The target was the ferric uptake regulation protein from Pseudomonadota, a member of a family of metal-sensing transcriptional regulators. Its binding site combined hydrophobic and charged side chains on helices with a neighbouring loop and strand. Every structure and binding effect described here was computed, not measured.

Target sequence: MCDNGEVGKQPARAAPLAAKWRKLAEGRCAEKGERLTPARLAVYAEMLARRRAVSAYELIGLLEKRQERKIAPLTVYRHLDFLIRTGLVHRLQSAQTYLPCDHPDHAHESQFLLCSSCGHVDEVESSGLEALLSRIADEHGFRPDNAVVEVKGLCGTCAVGEQD

Starting minibinder, 69 residues: GGPYEISEREFRRFVRRARRYLRRHGRNEEDLMFFLYRAFRRLFGDDDDSPEFDRHFLDFYRRVRRALQ

Predicted structure:
């Protein structure tokens, strides 16, 4: 256990996390019969503070800087894998990077708009797109397990900067 | 056999997946290691946090790296 449960000990080598976010994340873990331990929470909070997708390598570096110590990579992998399995963190398949879910209070497949210039990612949900993909699968006699939709382009800020 | 046994056929599939990963996504060993970690964990359980698990994963990872050379 990364948190030894000592009263008054400073756990604050984790990024700040609003209580509302913590409760939503704890709820998601509880739905899966799991616990958001202090070690798991520290990884999640760091990713939320980053505000853009990170690789596993980048995440280790961010945690080491925050916690001011070396951290064994397998420790981080275990916690990151947990966050992905519970749906608190999304894997962006095209880039193999990871981003916290915008909606930890419900589990829906999401679509992502990825800016190729600045790395900004918008998580969106579209019932119309899901219905279209289901119809296409039916027309081909295909039974889908899930759908992964990632759209690369330029965010509004970067698109304006590219205009001449 | 063992709790972390991988057949030769399964191992070759992991090596092929690792080669594809490196070709498509990157050259960073840590990102490959995490990719393989997730694949290994799916085979052997999501609640095994023991030092034994870590040791077997590291042995597996070293085997894959040797096969990629």
């Amino acid at each position: 256990m990364c948190d030894n449960g000592e009263v008054g000990k400073q756990p604050a080598r984790a990024a700040p996390l609003a209580a509302k976010w913590r409760k939503l994340a704890e709820g998601r873990c509880a739905e899966k019969g799991e616990r958001l331990t202090p070690a798991r929470l520290a990884v999640y909070a760091e990713m939320l503070a980053r505000r853009r997708a990170v690789s596993a390598y980048e995440l280790i570096g961010l945690l080491e800087k925050r916690q001011e110590r070396k951290i064994a990579p397998l420790t981080v992998y275990r916690h990151l894998d947990f966050l992905i399995r519970t749906g608190l963190v999304h894997r962006l398949q095209s880039a193999q990077t990871y981003l916290p879910c915008d909606h930890p209070d419900h589990a829906h497949e999401s679509q992502f708009l990825l800016c190729s210039s600045c790395g900004h990612v918008d998580e969106v949900e579209s019932s119309g797109l899901e219905a279209l993909l289901s119809r296409i699968a039916d027309e081909h006699g295909f039974r889908p397990d899930n759908a992964v939709v990632e759209v690369k382009g330029l965010c509004g800020t970067c698109a304006v900067g590219e205009q001449d | 056999g063992g709790p972390y046994e991988i057949s030769e056929r399964e191992f070759r599939r992991f090596v092929r997946r690792a080669r594809r990963y490196l070709r498509r996504h990157g050259r960073n060993e840590e990102d490959l290691m995490f990719f393989l970690y997730r694949a290994f964990r799916r085979l052997f359980g999501d609640d095994d946090d023991s030092p034994e698990f870590d040791r077997h994963f590291l042995d597996f990872y070293r085997r894959v790296r040797r096969a990629l050379q």

The binder's second helix lay across the site. Its Phe34 sat among target Ala56, Tyr77, Leu80, Asp81, Ile84 and Tyr98, while its Tyr37 rested against target Leu74, Tyr77 and Arg78. Binder Asp31 hydrogen-bonded to the target backbone, and binder Arg38 and Arg41 formed salt bridges with target Asp81. The binder's third helix covered target Leu74. Each candidate was made from, and compared with, the incumbent: the best design so far, initially this one.

The first candidate carried H25K and F34N, and it ranked far worse. Binder His25 had touched target Gln96, and Phe34 had occupied the hydrophobic centre of the site. No reliable pose emerged, so the new contacts were unknown. A small polar amide was probably a poor substitute for the phenyl ring, though the lysine may also have contributed.

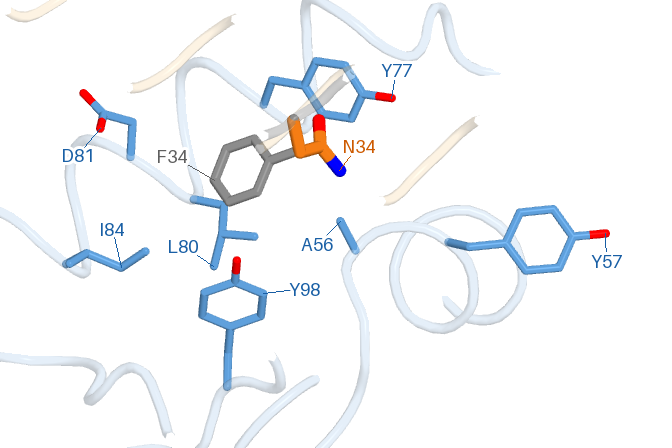
F34N beside target Ala56, Tyr77, Leu80, Ile84 and Tyr98, with the old side chain gray, the new one orange and target residues blue. Here and below, any dashes link polar atoms that lie close in one sampled model; the description keeps to bonds found in a majority of the models.

With F34I and D54N, predicted binding was reduced. Binder Ile34 only grazed target Arg91 and Tyr98, suggesting that a short, branched side chain could not fill the ring's place. Binder Asn54 stayed against target Leu74 but exchanged the aspartate's salt bridge to Arg78 for hydrogen bonds to Thr75 and Arg78. The whole binder shifted, and its Tyr37 lost touch with target Leu74.

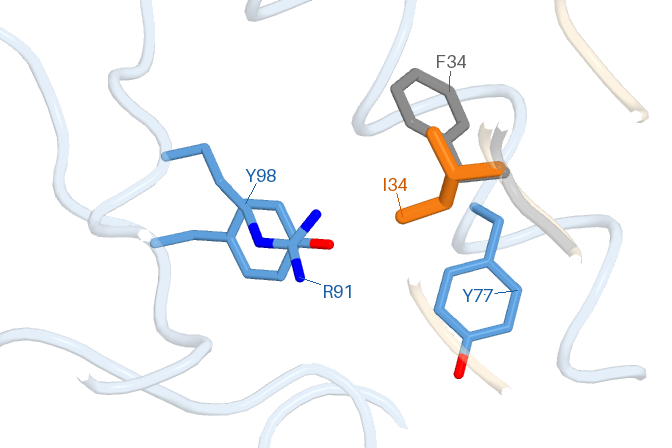
F34I with target Tyr77, Arg91 and Tyr98.

A candidate bearing D31W and D54E was expected to be a much weaker binder. It could not be placed on the target with confidence. Binder Asp31 had hydrogen-bonded to the backbone of target Ala56 and Tyr57, a job suited to a compact carboxylate and hard for a bulky indole to copy. That seemed the likelier problem, since binder Glu54 kept the charge that had paired with target Arg78.

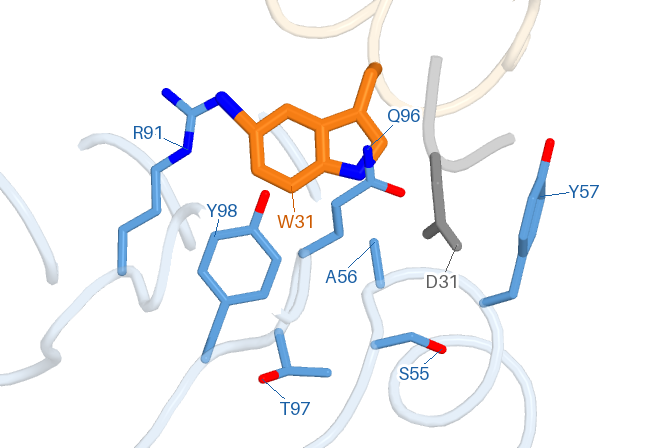
D31W near target Ser55, Ala56, Tyr57 and Gln96.

The pair E30A and D31G was inferior by the score. Binder Ala30 preserved the glutamate's contact with target Tyr57 and its hydrogen bond to Tyr77, which came from the binder's backbone. Gly31, however, made no lasting contact. Losing the aspartate's hydrogen bonds was a plausible cause, as was glycine's tendency to loosen a helix.

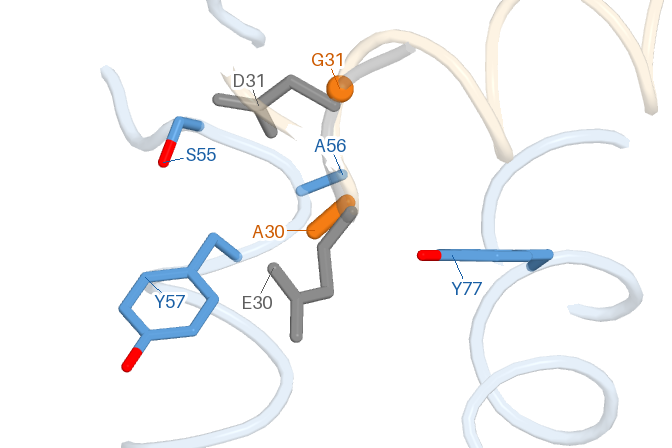
E30A and D31G with target Ser55, Ala56, Tyr57 and Tyr77.

At the same positions, E30Y and D31Y gave much lower predicted affinity. Two large rings replaced the acids beside target Ala56 and Tyr57, and the model found no dependable arrangement. Crowding may have compounded the removal of binder Asp31's hydrogen-bonding carboxylate.

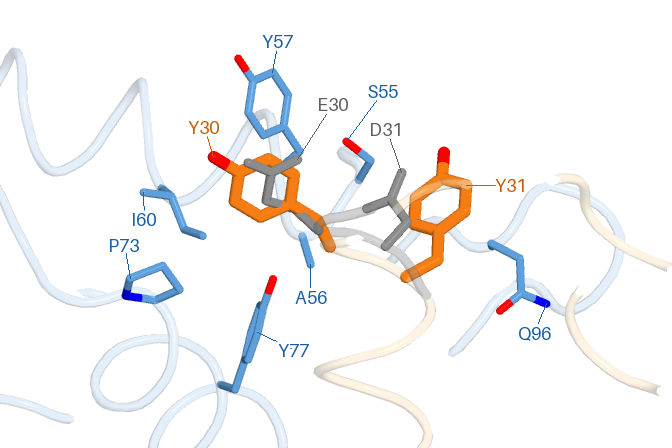
E30Y and D31Y near target Ala56, Tyr57, Ile60 and Tyr77.

Y21Q and D46Q left predicted binding essentially unchanged, and the incumbent stayed. Binder Gln21 lay against target Gln96 as the tyrosine had, and binder Gln46 took over the aspartate's contact with target Arg85. These peripheral contacts apparently had little need for a ring or a charge.

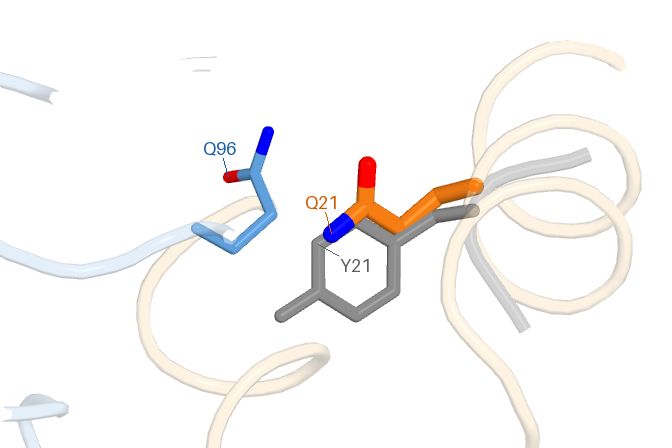
Y21Q beside target Gln96.

Combining F34I with L58A produced a candidate that ranked far worse. Both edits shrank hydrophobic side chains, one at the centre of the site and one against target Leu74, and no trustworthy pose remained. F34I had fared less badly alongside D54N, so thinning two packing regions at once may have been especially costly.

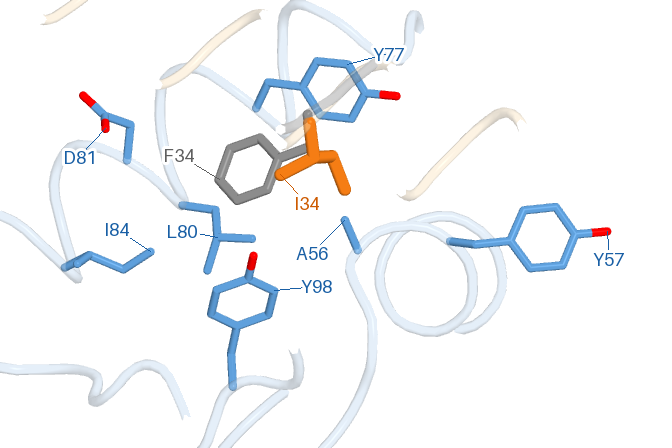
F34I among target Ala56, Tyr77, Leu80, Ile84 and Tyr98.

Predicted binding was sharply reduced by E30M with Y37Q. Binder Glu30 had leaned on target Tyr57, while Tyr37 had spanned target Leu74, Tyr77 and Arg78. The new placement was too uncertain to interpret, but a flexible glutamine probably could not supply the broad, flat surface of a ring.

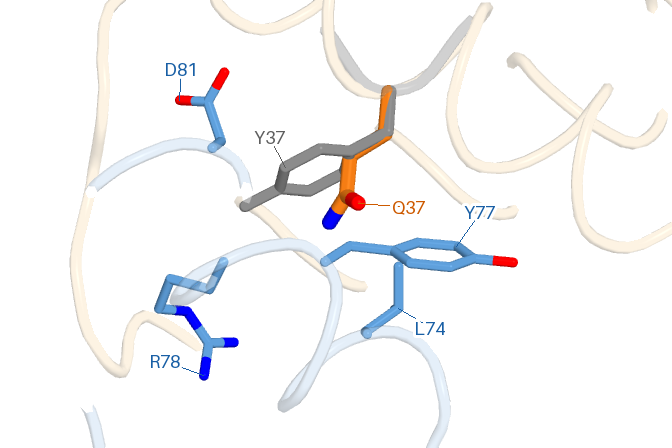
Y37Q with target Leu74, Tyr77, Arg78 and Asp81.

The candidate with M33V and R38E ranked worse. Binder Val33 still touched target Tyr77, as methionine had. Glu38 had no consistent partner, whereas the arginine had formed a salt bridge with target Asp81 and rested on Ile84. Repulsion between the two acids may have encouraged the accompanying shift in pose, in which binder Glu30 and Asp31 paired with target Arg91. Those new salt bridges evidently did not cover the losses.

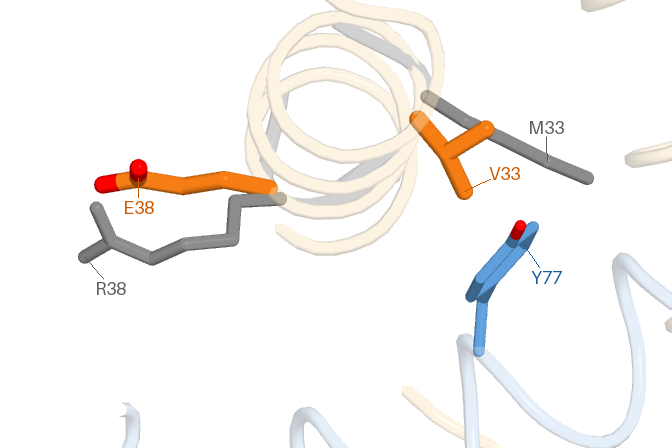
R38E and M33V with target Tyr77.

M33L together with Y37Q lowered predicted affinity. Binder Leu33 reached target Leu74 as well as Tyr77. Gln37 lay against target Tyr77 and Arg78 and hydrogen-bonded to their backbone, but lacked the tyrosine's contact with Leu74. The binder moved, parting its His25 from target Gln96. Added hydrogen bonds seemed a poor exchange for aromatic packing here.

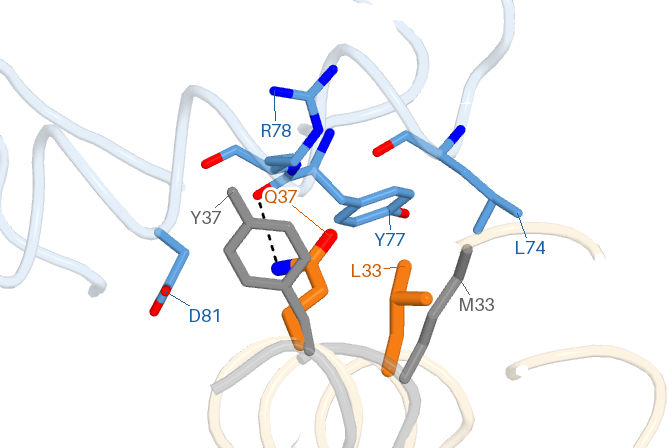
Y37Q and M33L beside target Leu74, Tyr77, Arg78 and Asp81.

When M33L was paired with F34L, the result was far inferior by the score. No convincing complex was obtained, although both side chains facing target Tyr77 remained hydrophobic. Taken with the asparagine and isoleucine candidates, this suggested that binder position 34 needed phenylalanine's size and shape as well as its nonpolar character.

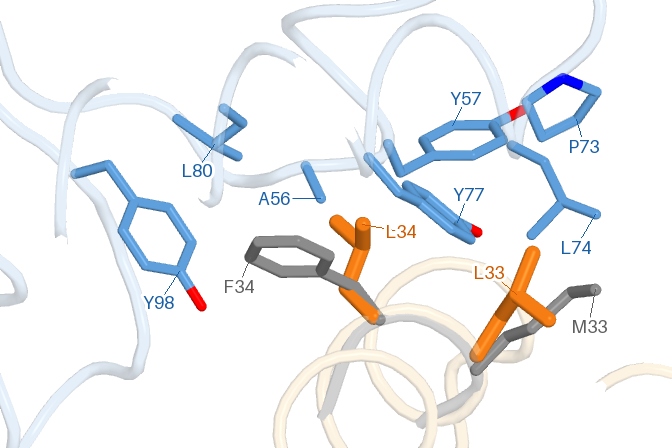
F34L and M33L near target Ala56, Leu74, Tyr77, Leu80 and Tyr98.

Y21A and R41Q yielded what was expected to be a far weaker binder. The edits removed the ring beside target Gln96 and a positive charge paired with target Asp81, leaving the pose unresolved. Because binder position 21 had tolerated glutamine, suspicion fell on the loss of Arg41's salt bridge, though alanine might simply have been too small.

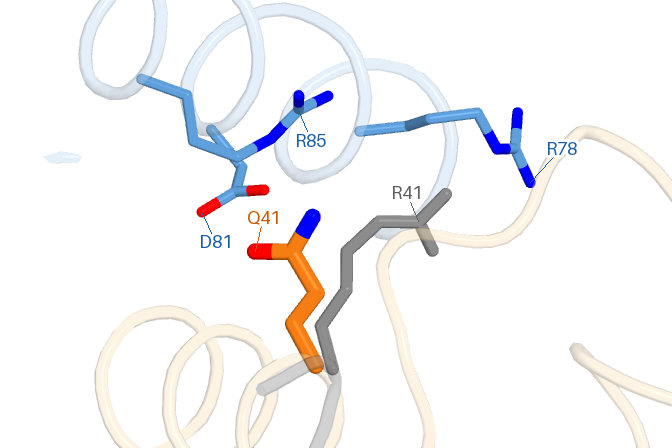
R41Q with target Arg78, Asp81 and Arg85.

For M33K with Y37L, predicted affinity was lower. Binder Lys33 stretched along target Leu74 and Tyr77. Leu37 touched target Arg78 and Asp81 but gave up the tyrosine's contacts with Leu74 and Tyr77, and the binder settled into a different position. Like glutamine, leucine appeared unable to stand in for the ring.

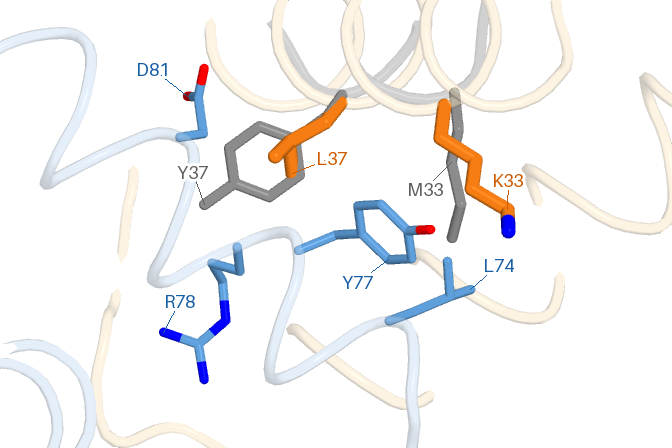
Y37L and M33K beside target Leu74, Tyr77, Arg78 and Asp81.

The candidate with R38L and F60L ranked better and became the incumbent. Binder Leu38 surrendered the salt bridge to target Asp81 and instead nestled against Asp81, Ile84 and Arg91. The old arginine had been close to target Arg91, so relief of that repulsion may have outweighed the lost bridge, without introducing an acid near Asp81 as R38E had. Binder Phe35 gained contact with target Gln96, while Phe34 lost its contact with target Asp81. Binder residue 60 had no persistent target contact before or after, although an effect through the fold was possible.

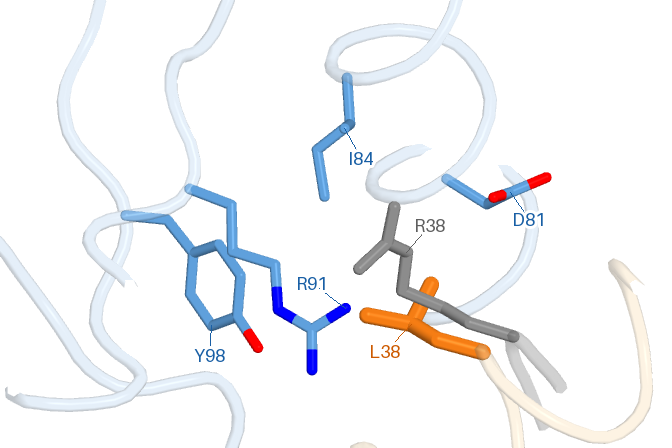
R38L among target Asp81, Ile84, Arg91 and Tyr98.

Adding M33E and Y37F to that incumbent improved predicted binding, and both edits were carried forward. Binder Glu33 kept the methionine's packing against target Tyr77 and added a hydrogen bond to it. Phe37 retained the contacts with target Leu74, Tyr77 and Arg78, implying that the tyrosine's hydroxyl was dispensable. The new hydrogen bond offered a reasonable explanation, but neither edit was tested alone.

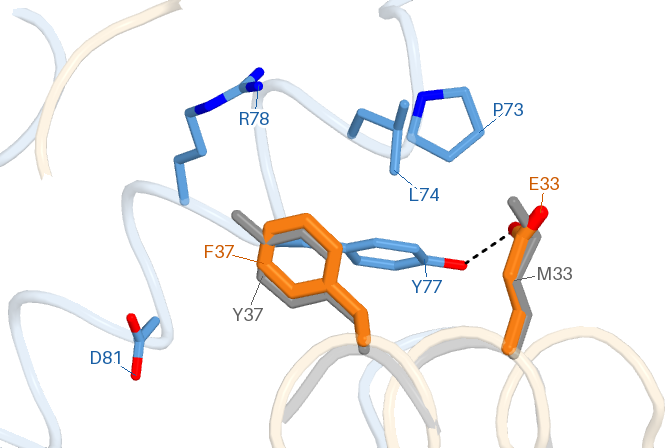
Y37F and M33E with target Pro73, Leu74, Tyr77, Arg78 and Asp81.

H25Y with L38Q was superior by the score, making this candidate the incumbent. Binder His25 had been touching target Ala95 and Gln96; the longer tyrosine also reached Ser94 and hydrogen-bonded to the backbone of Gln93. Binder Gln38 replaced leucine's packing against target Asp81 with a hydrogen bond, engaging the acid without restoring a positive charge near Arg91. Elsewhere, binder Asn28 gained a hydrogen bond to the backbone of target Gln96, and binder Asp31 settled against target Ser55 and Ala56. Either edit, or both, could have supplied the gain.

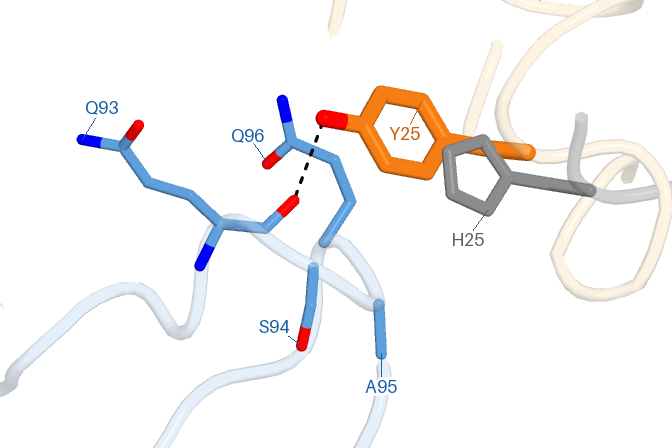
H25Y beside target Gln93, Ser94, Ala95 and Gln96.

With F37S and L58P, predicted binding was greatly reduced, so neither edit was kept. Binder Phe37 and Leu58 had both rested on target Leu74, and without them no credible pose was found. Serine probably offered too little surface to replace the ring, while proline, which lacks a backbone amide hydrogen, may have disrupted the third helix.

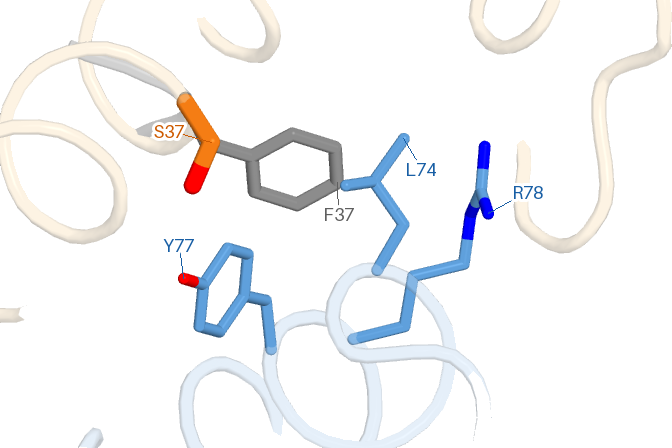
F37S with target Leu74, Tyr77 and Arg78.

The best design overall therefore carried H25Y, M33E, Y37F, R38Q and F60L relative to the start. It ranked far better than the starting design, and its interface was predicted with confidence.

Final sequence: GGPYEISEREFRRFVRRARRYLRRYGRNEEDLEFFLFQAFRRLFGDDDDSPEFDRHFLDLYRRVRRALQ

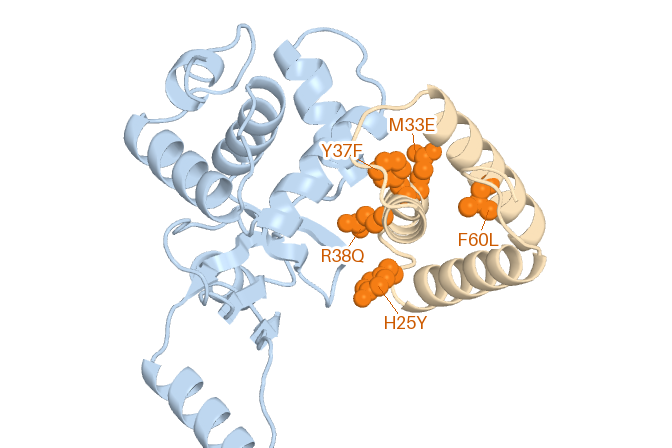
The whole final complex, with the target pale blue, the binder pale orange and side chains that differ from the start as orange spheres.

For this target, the predictions favored an aromatic core on the binder's second helix: phenylalanine at 34, among target Ala56, Tyr77, Leu80, Ile84 and Tyr98, and a ring at 37, across target Leu74, Tyr77 and Arg78. Around that core, they favored keeping binder Asp31 against the backbone of target Ala56 and Tyr57, and binder Arg41 paired with target Asp81. The best design also retained hydrophobic Phe57 and Leu58 over target Leu74, and acidic Asp49 and Asp54 beside target Arg78.

Predicted gains came with an uncharged residue at binder position 38, a glutamate at 33 that could hydrogen-bond to target Tyr77, and a tyrosine at 25 that could reach the target loop around Gln93. Because edits came in pairs, these preferences remained inferences. The predictions argued against smaller, nonaromatic residues at binder positions 34 and 37, glycine or bulky rings at 31, an acid at 38, loss of the positive charge at 41, and alanine or proline at 58.